Binding a bacterial cupin with a small helical protein

The target is a cupin from Berryella wangjianweii, a member of a family built around a barrel of β-strands. The sequence used here may be a single domain of the protein.

Target: MPFVNLPVDAPAKLATLVGHRMGQQPTRCLTRDEDVDVRLLAFSCGEGLVDTRCAADTLYLVLEGMAQVTCGNRRVALCAGEVLRVPAKVAHSVTGEGGFKMLQIALGDACEPDGVLDAHGLGVLG

Starting binder, 77 residues: GRFEFSASALSPEDREELARALERGSEAFFEALLRISRRRRFTSDQAMEVLDEAQLVMRYSEAVRYTRRLRAYYRAQ

Predicted starting complex, target first:
């Protein structure tokens, strides 16, 4: 169960390993394992995950930019370097106005959103 | 521009087939990946390496679903 897609002999800044691509959510998987899912994600302006529910306990660590995590009645802002835990099976959304990059760590399979908020026409250019 | 695959298990012909499929859409890409994986007898790791590359140009929900589908394919082997 080794890590994948990371340099072995040199340190890396995680934010440099994934880039923004409008309309998509570039993903770099760091594991290939059903017991732990670790991935880097990039979201362009106005994008995010909507109505997400993870089967397992999950961490979100913002690498660049700022995200808003809505979880039940709470809305939490995450700046670069900050982490938020979302317990298993708790519905949440992760969004950001200016785009952001994050590390997602699930102690199980990857989180499955009901939808992805992307920038269709109005949001990206506005 | 056409996405360029670099996974070492891919021949030039397979790279071209996958790139053309990805231009048509993520489902066409995934079907091509399964076809090539069977034809070339890829290990799970080899097939996942290709899917990891394609996730750089996918919607998040698609990436998650294809990962699950690819794992299911190899469990059934």
């Amino acid at each position: 169960m080794p890590f994948v897609n990371l340099p072995v002999d040199a340190p890396a800044k995680l934010a440099t390993l994934v880039g923004h691509r409008m309309g998509q959510q570039p993903t770099r998987c760091l594991t290939r394992d059903e017991d732990v899912d670790v991935r880097l994600l990039a979201f362009s302006c106005g994008e995010g995950l909507v109505d997400t529910r993870c089967a397992a306990d999950t961490l979100y660590l913002v690498l660049e930019g700022m995200a808003q995590v809505t979880c039940g009645n709470r809305r939490v802002a995450l700046c670069a370097g900050e982490v938020l835990r979302v317990p298993a099976k708790v519905a949440h959304s992760v969004t950001g106005e200016g785009g952001f990059k994050m590390l997602q760590i699930a102690l199980g399979d990857a989180c499955e959103p009901d939808g992805v908020l992307d920038a269709h026409g109005l949001g990206v250019l506005g | 521009g056409r996405f360029e695959f670099s996974a070492s298990a891919l021949s030039p012909e397979d790279r071209e087939e996958l790139a053309r499929a990805l231009e048509r859409g993520s489902e066409a890409f995934f079907e091509a990946l399964l076809r090539i994986s069977r034809r070339r007898r890829f290990t799970s790791d080899q097939a996942m390496e290709v899917l990891d590359e394609a996730q750089l140009v996918m919607r998040y929900s698609e990436a998650v679903r294809y990962t699950r589908r690819l794992r299911a394919y190899y469990r059934a082997q």

The site on the target combines strands and loops. A loop bearing R21, Q24 and Q25 leads into a strand through T27 and C29, followed by the charged run R32, D33 and E34. The surface also includes N5, the strand residues D37, R39, L41, L49 and Q104, and a loop from D109 to P113.

The binder meets it with helix 3, helix 4 and the loop between them. Its Y60, on helix 4, rests against target Q25, L41, L49 and P113 and hydrogen bonds to Q104. Each round is compared with the template, the best design so far. All structures and effects on binding described here are inferred by computation, not observed in experiments.

The first mutation is Q55M, in helix 3, where the binder's glutamine makes a backbone-to-backbone hydrogen bond with target T27. The design ranks higher and becomes the template. Methionine keeps that bond and lays its side chain against target T27 and C29. A flexible, nonpolar group probably suits this patch of strand better than an amide, which is costly to remove from water.

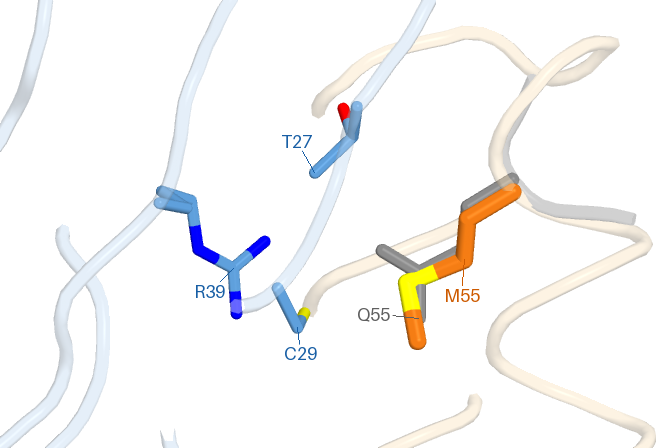
Q55M beside target T27, C29 and R39, with the old side chain in gray, the new one in orange and target residues in blue. Dashes in these pictures mark polar contacts in a single prediction; a bond that most other predictions lack is treated as absent in the text.

Round 2 makes T67R in helix 4, replacing a threonine with no steady hold on the target. Computed binding goes up, and the mutation is carried forward. The arginine reaches target C29 and R32 and hydrogen bonds to the backbone of T31, while binder R71 gains a bond to the backbone of target R32. These additions appear to outweigh the repulsion from target R32 and R39.

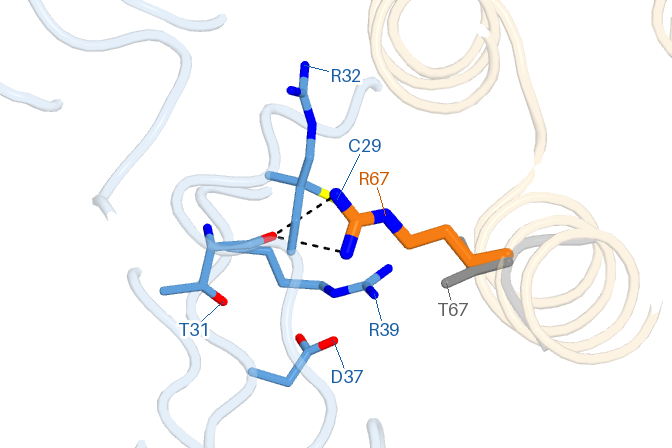
T67R with target C29, T31, R32, D37 and R39.

R65H, also in helix 4, alters an arginine that forms a salt bridge with target E112. The ranking is about the same, and the template stays. Histidine finds no lasting contact, so the bridge seems to contribute little, as is common for ion pairs exposed to water.

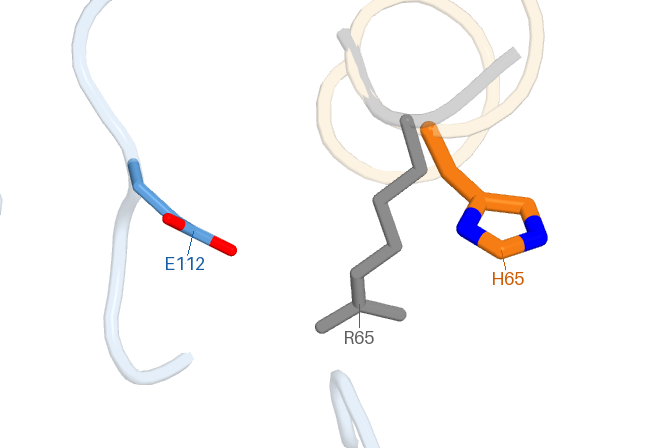
R65H and target E112.

In helix 3, binder D52 hydrogen bonds to target N5 and pairs with the charge of R32. Round 4 changes it to lysine, D52K. This is expected to be a much weaker binder and is dropped. No reliable bound arrangement emerges, but a likely cause is that a positive charge now faces the target's arginine.

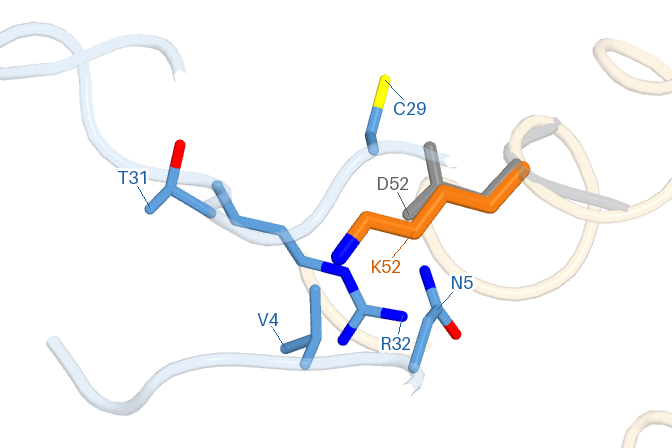
D52K, laid onto the earlier design's pose, near target N5, C29 and R32.

R67E reverses the charge of the binder arginine that touches target C29 and R32 and bonds to the T31 backbone. Computed binding goes down, so arginine remains. The glutamate forms a salt bridge with target R39, but it sits near the negative D37 and gives up the arginine's contacts. Binder Y60 also loses its bond to target Q104, and binder V64 its contact with A110. Among mixed charges, reach and backbone hydrogen bonding may count for more than matching one neighbor.

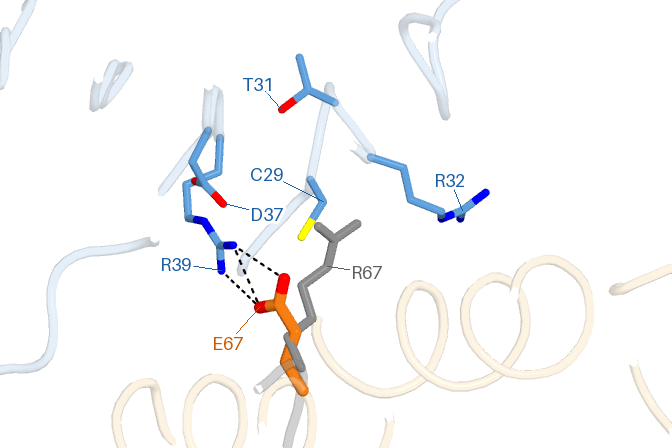
R67E among target C29, T31, R32, D37 and R39.

Round 6 tests R59I in the binder's connecting loop. This arginine pairs with target D118 in the starting design, but in the template it only grazes G23, Q24, Q25 and V116. The variant ranks far lower and is set aside. It has no dependable docked structure, and the arginine's faint contacts do not account for so large an effect.

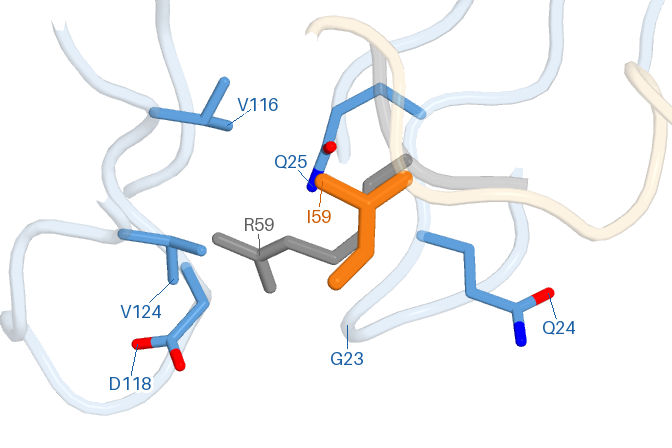
R59I near target G23, Q24, Q25, V116 and D118.

D52E lengthens by one carbon the binder acid that engages target N5 and R32. The result is expected to be a stronger binder and takes over as the template. Glutamate preserves both interactions and adds packing against target C29 and R32. Binder D45 now also bridges to target R32, while binder R67 leaves C29 and pairs with target D37. The extra length plausibly lets the same charge fit more snugly.

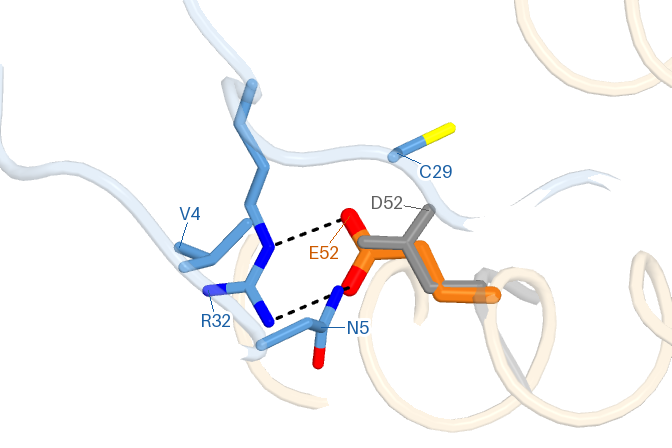
D52E with target V4, N5, C29 and R32.

Back in the loop, V57F enlarges a binder residue that leans on target R21 and hydrogen bonds through its backbone to Q24. Computed binding is essentially unchanged, and valine is retained. Phenylalanine makes the same contacts, which suggests that there is room for a ring but little to gain from it.

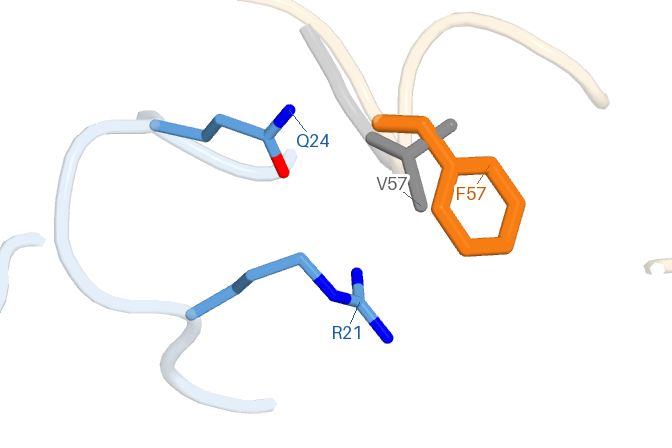
V57F beside target R21 and Q24.

The neighboring binder residue, M58, shares a backbone hydrogen bond with target Q25, and round 9 makes it M58I. The design ranks far lower and is not kept. Isoleucine only brushes target Q24. The backbone of binder Y60 switches from target Q25 to Q24, and its bond to Q104 disappears. The loop seems to have slipped out of register, perhaps because methionine supports a shape that isoleucine does not.

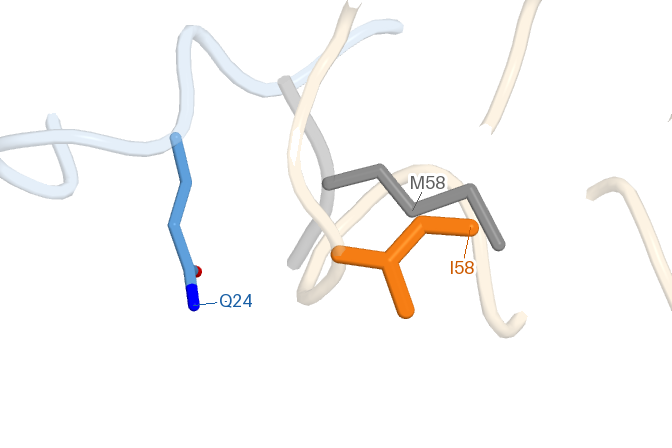
M58I and target Q24.

V64M puts a longer side chain in helix 4, where the binder's valine touches target A110. This variant is expected to be a weaker binder, so the template stands. Methionine lies against target R39 instead. Binder Y60 trades target Q104 for R39, and binder R67 and R68 lose their links to target T31 and D109, respectively. The added bulk probably disturbs the seating of the helix.

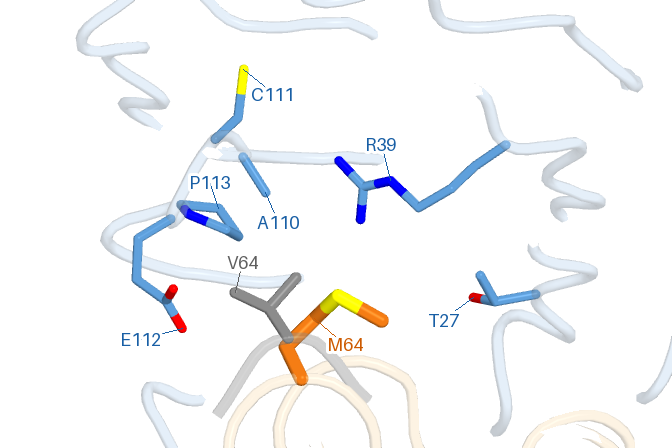
V64M with target T27, R39, A110 and P113.

Round 11 is R68T, at a helix 4 arginine that bridges to target D109 and bonds to the backbone of A110. The design ranks about level with the template, which is left as it is. Threonine makes only glancing contact with target P113, and binder Y60 again exchanges target Q104 for R39. Neither the arginine's bonds nor the tyrosine's particular partner therefore looks decisive alone.

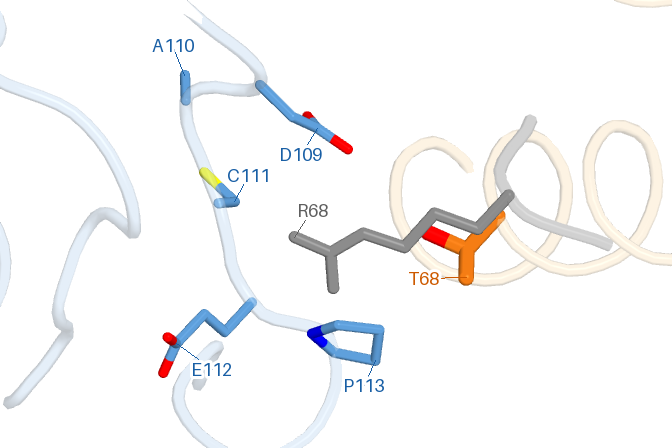
R68T along the target loop from D109 to P113.

E52Q swaps acid for amide at the binder position that contacts target N5, C29 and R32. Computed binding falls sharply, and glutamate stays. The variant yields no trustworthy pose. Glutamine is nearly the same size and can still hydrogen bond, so this result, together with D52K, points to negative charge as the property needed here.

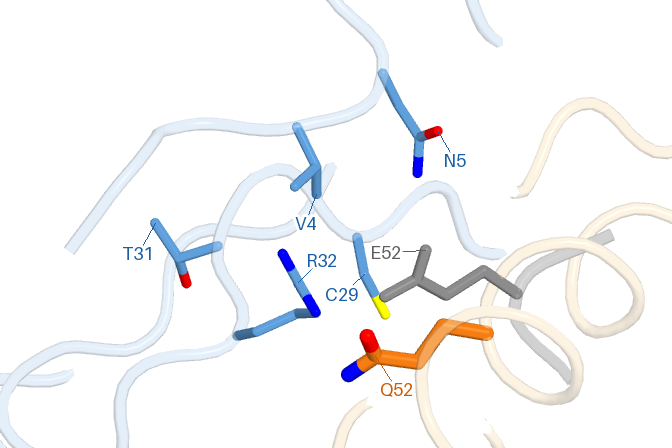
E52Q near target N5, C29 and R32.

With M58S, a small polar residue replaces the loop methionine whose backbone pairs with target Q25. The design is expected to be a far weaker binder and is discarded. Serine loses the hydrogen bond and hardly meets Q25. Since a bulky nonpolar replacement and a small polar one both undo this bond, the methionine side chain may be what holds the backbone in place.

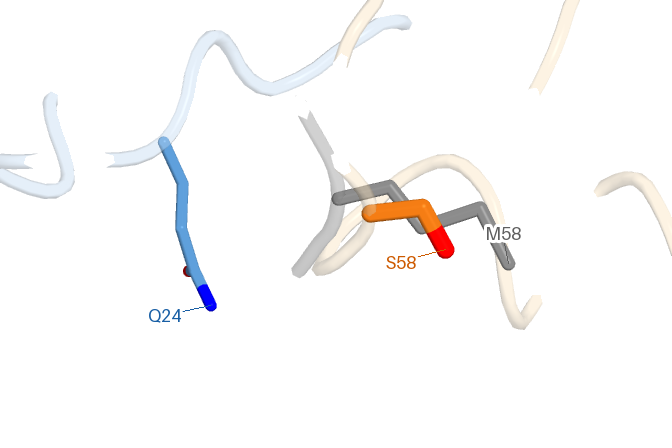
M58S and target Q24.

D45Q neutralizes another helix 3 acid that forms a salt bridge with target R32. The ranking hardly moves, and the mutation is not adopted. Glutamine still hydrogen bonds to R32. A neutral partner apparently suffices at binder position 45, unlike position 52, although both face the same arginine.

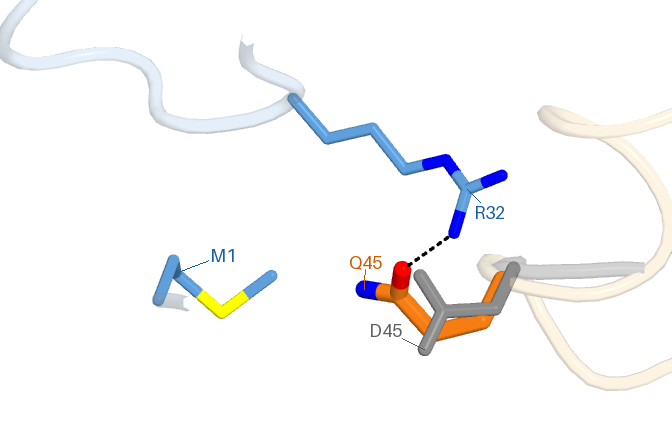
D45Q beside target M1 and R32.

Round 15 makes M48N, at a helix 3 methionine lying against target R32. Computed binding holds steady, and the template is unchanged. Asparagine touches R32 too, though binder R67 loses its bridge to target D37. The contact does not seem to require a long nonpolar side chain.

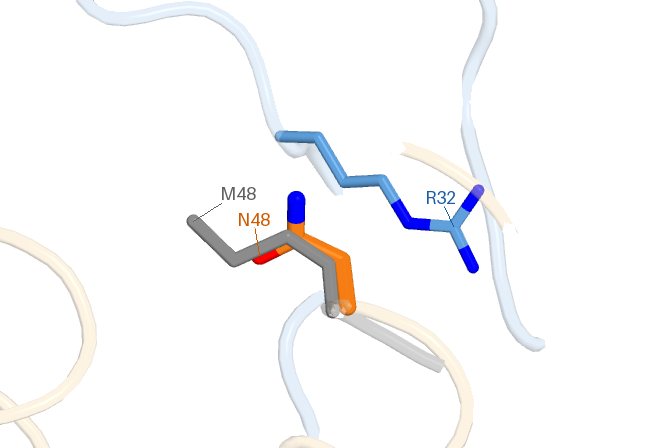
M48N and target R32.

R59Y places an aromatic ring in the binder loop, where arginine lightly touches target G23, Q24, Q25 and V116. It ranks far lower and is not carried forward. As with isoleucine, no convincing complex is predicted, and the contacts leave this unexplained. The arginine might support the loop's shape or supply a longer-range attraction to target D118.

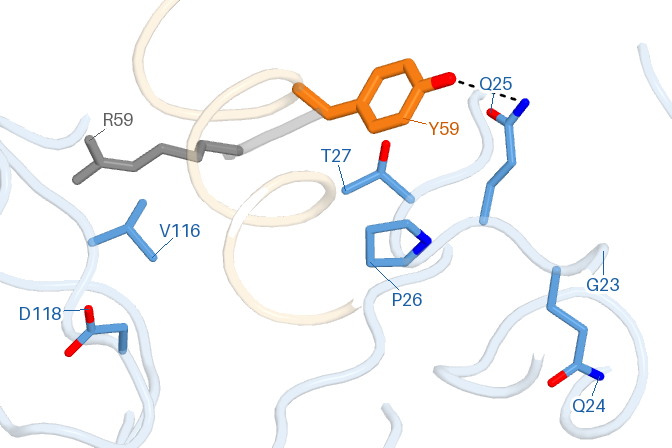
R59Y near target G23, Q24, Q25, V116 and D118.

The best design overall is the template from round 7. It combines Q55M, T67R and D52E and ranks far higher than the start, with a confidently predicted interface.

Final binder: GRFEFSASALSPEDREELARALERGSEAFFEALLRISRRRRFTSDQAMEVLEEAMLVMRYSEAVRYRRRLRAYYRAQ

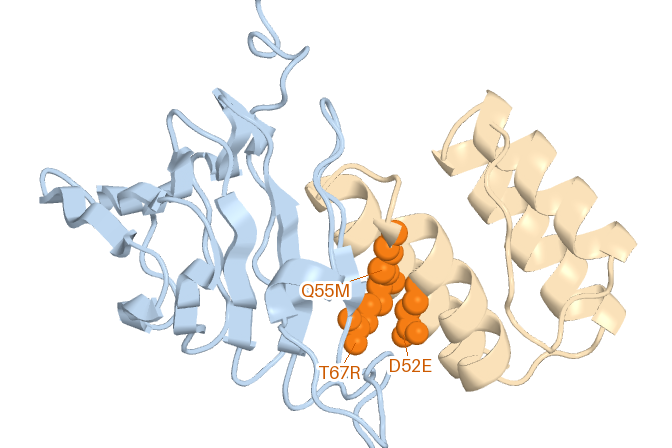
The final complex, with the target in pale blue, the binder in pale orange and the side chains changed by D52E, Q55M and T67R as orange spheres.

For this target, the predictions favor an acid at binder position 52, preferably glutamate, facing target N5 and R32. They favor methionine at 55 to cover target T27 and C29, and arginine at 67 to reach the target's T31 backbone and D37. The binder loop does best with M58 and R59 intact and its backbone paired with target Q24 and Q25. In helix 4, a compact valine at 64 suits target A110, and Y60 makes extensive contacts, although it is never itself mutated.

Binder positions 45, 48, 57, 65 and 68 each tolerate the one substitution tried, even where a salt bridge is lost. The changes that the predictions disfavor are a neutral or positive residue at 52, an acid at 67, a longer side chain at 64, and replacement of the loop residues 58 and 59, however slight their contacts look.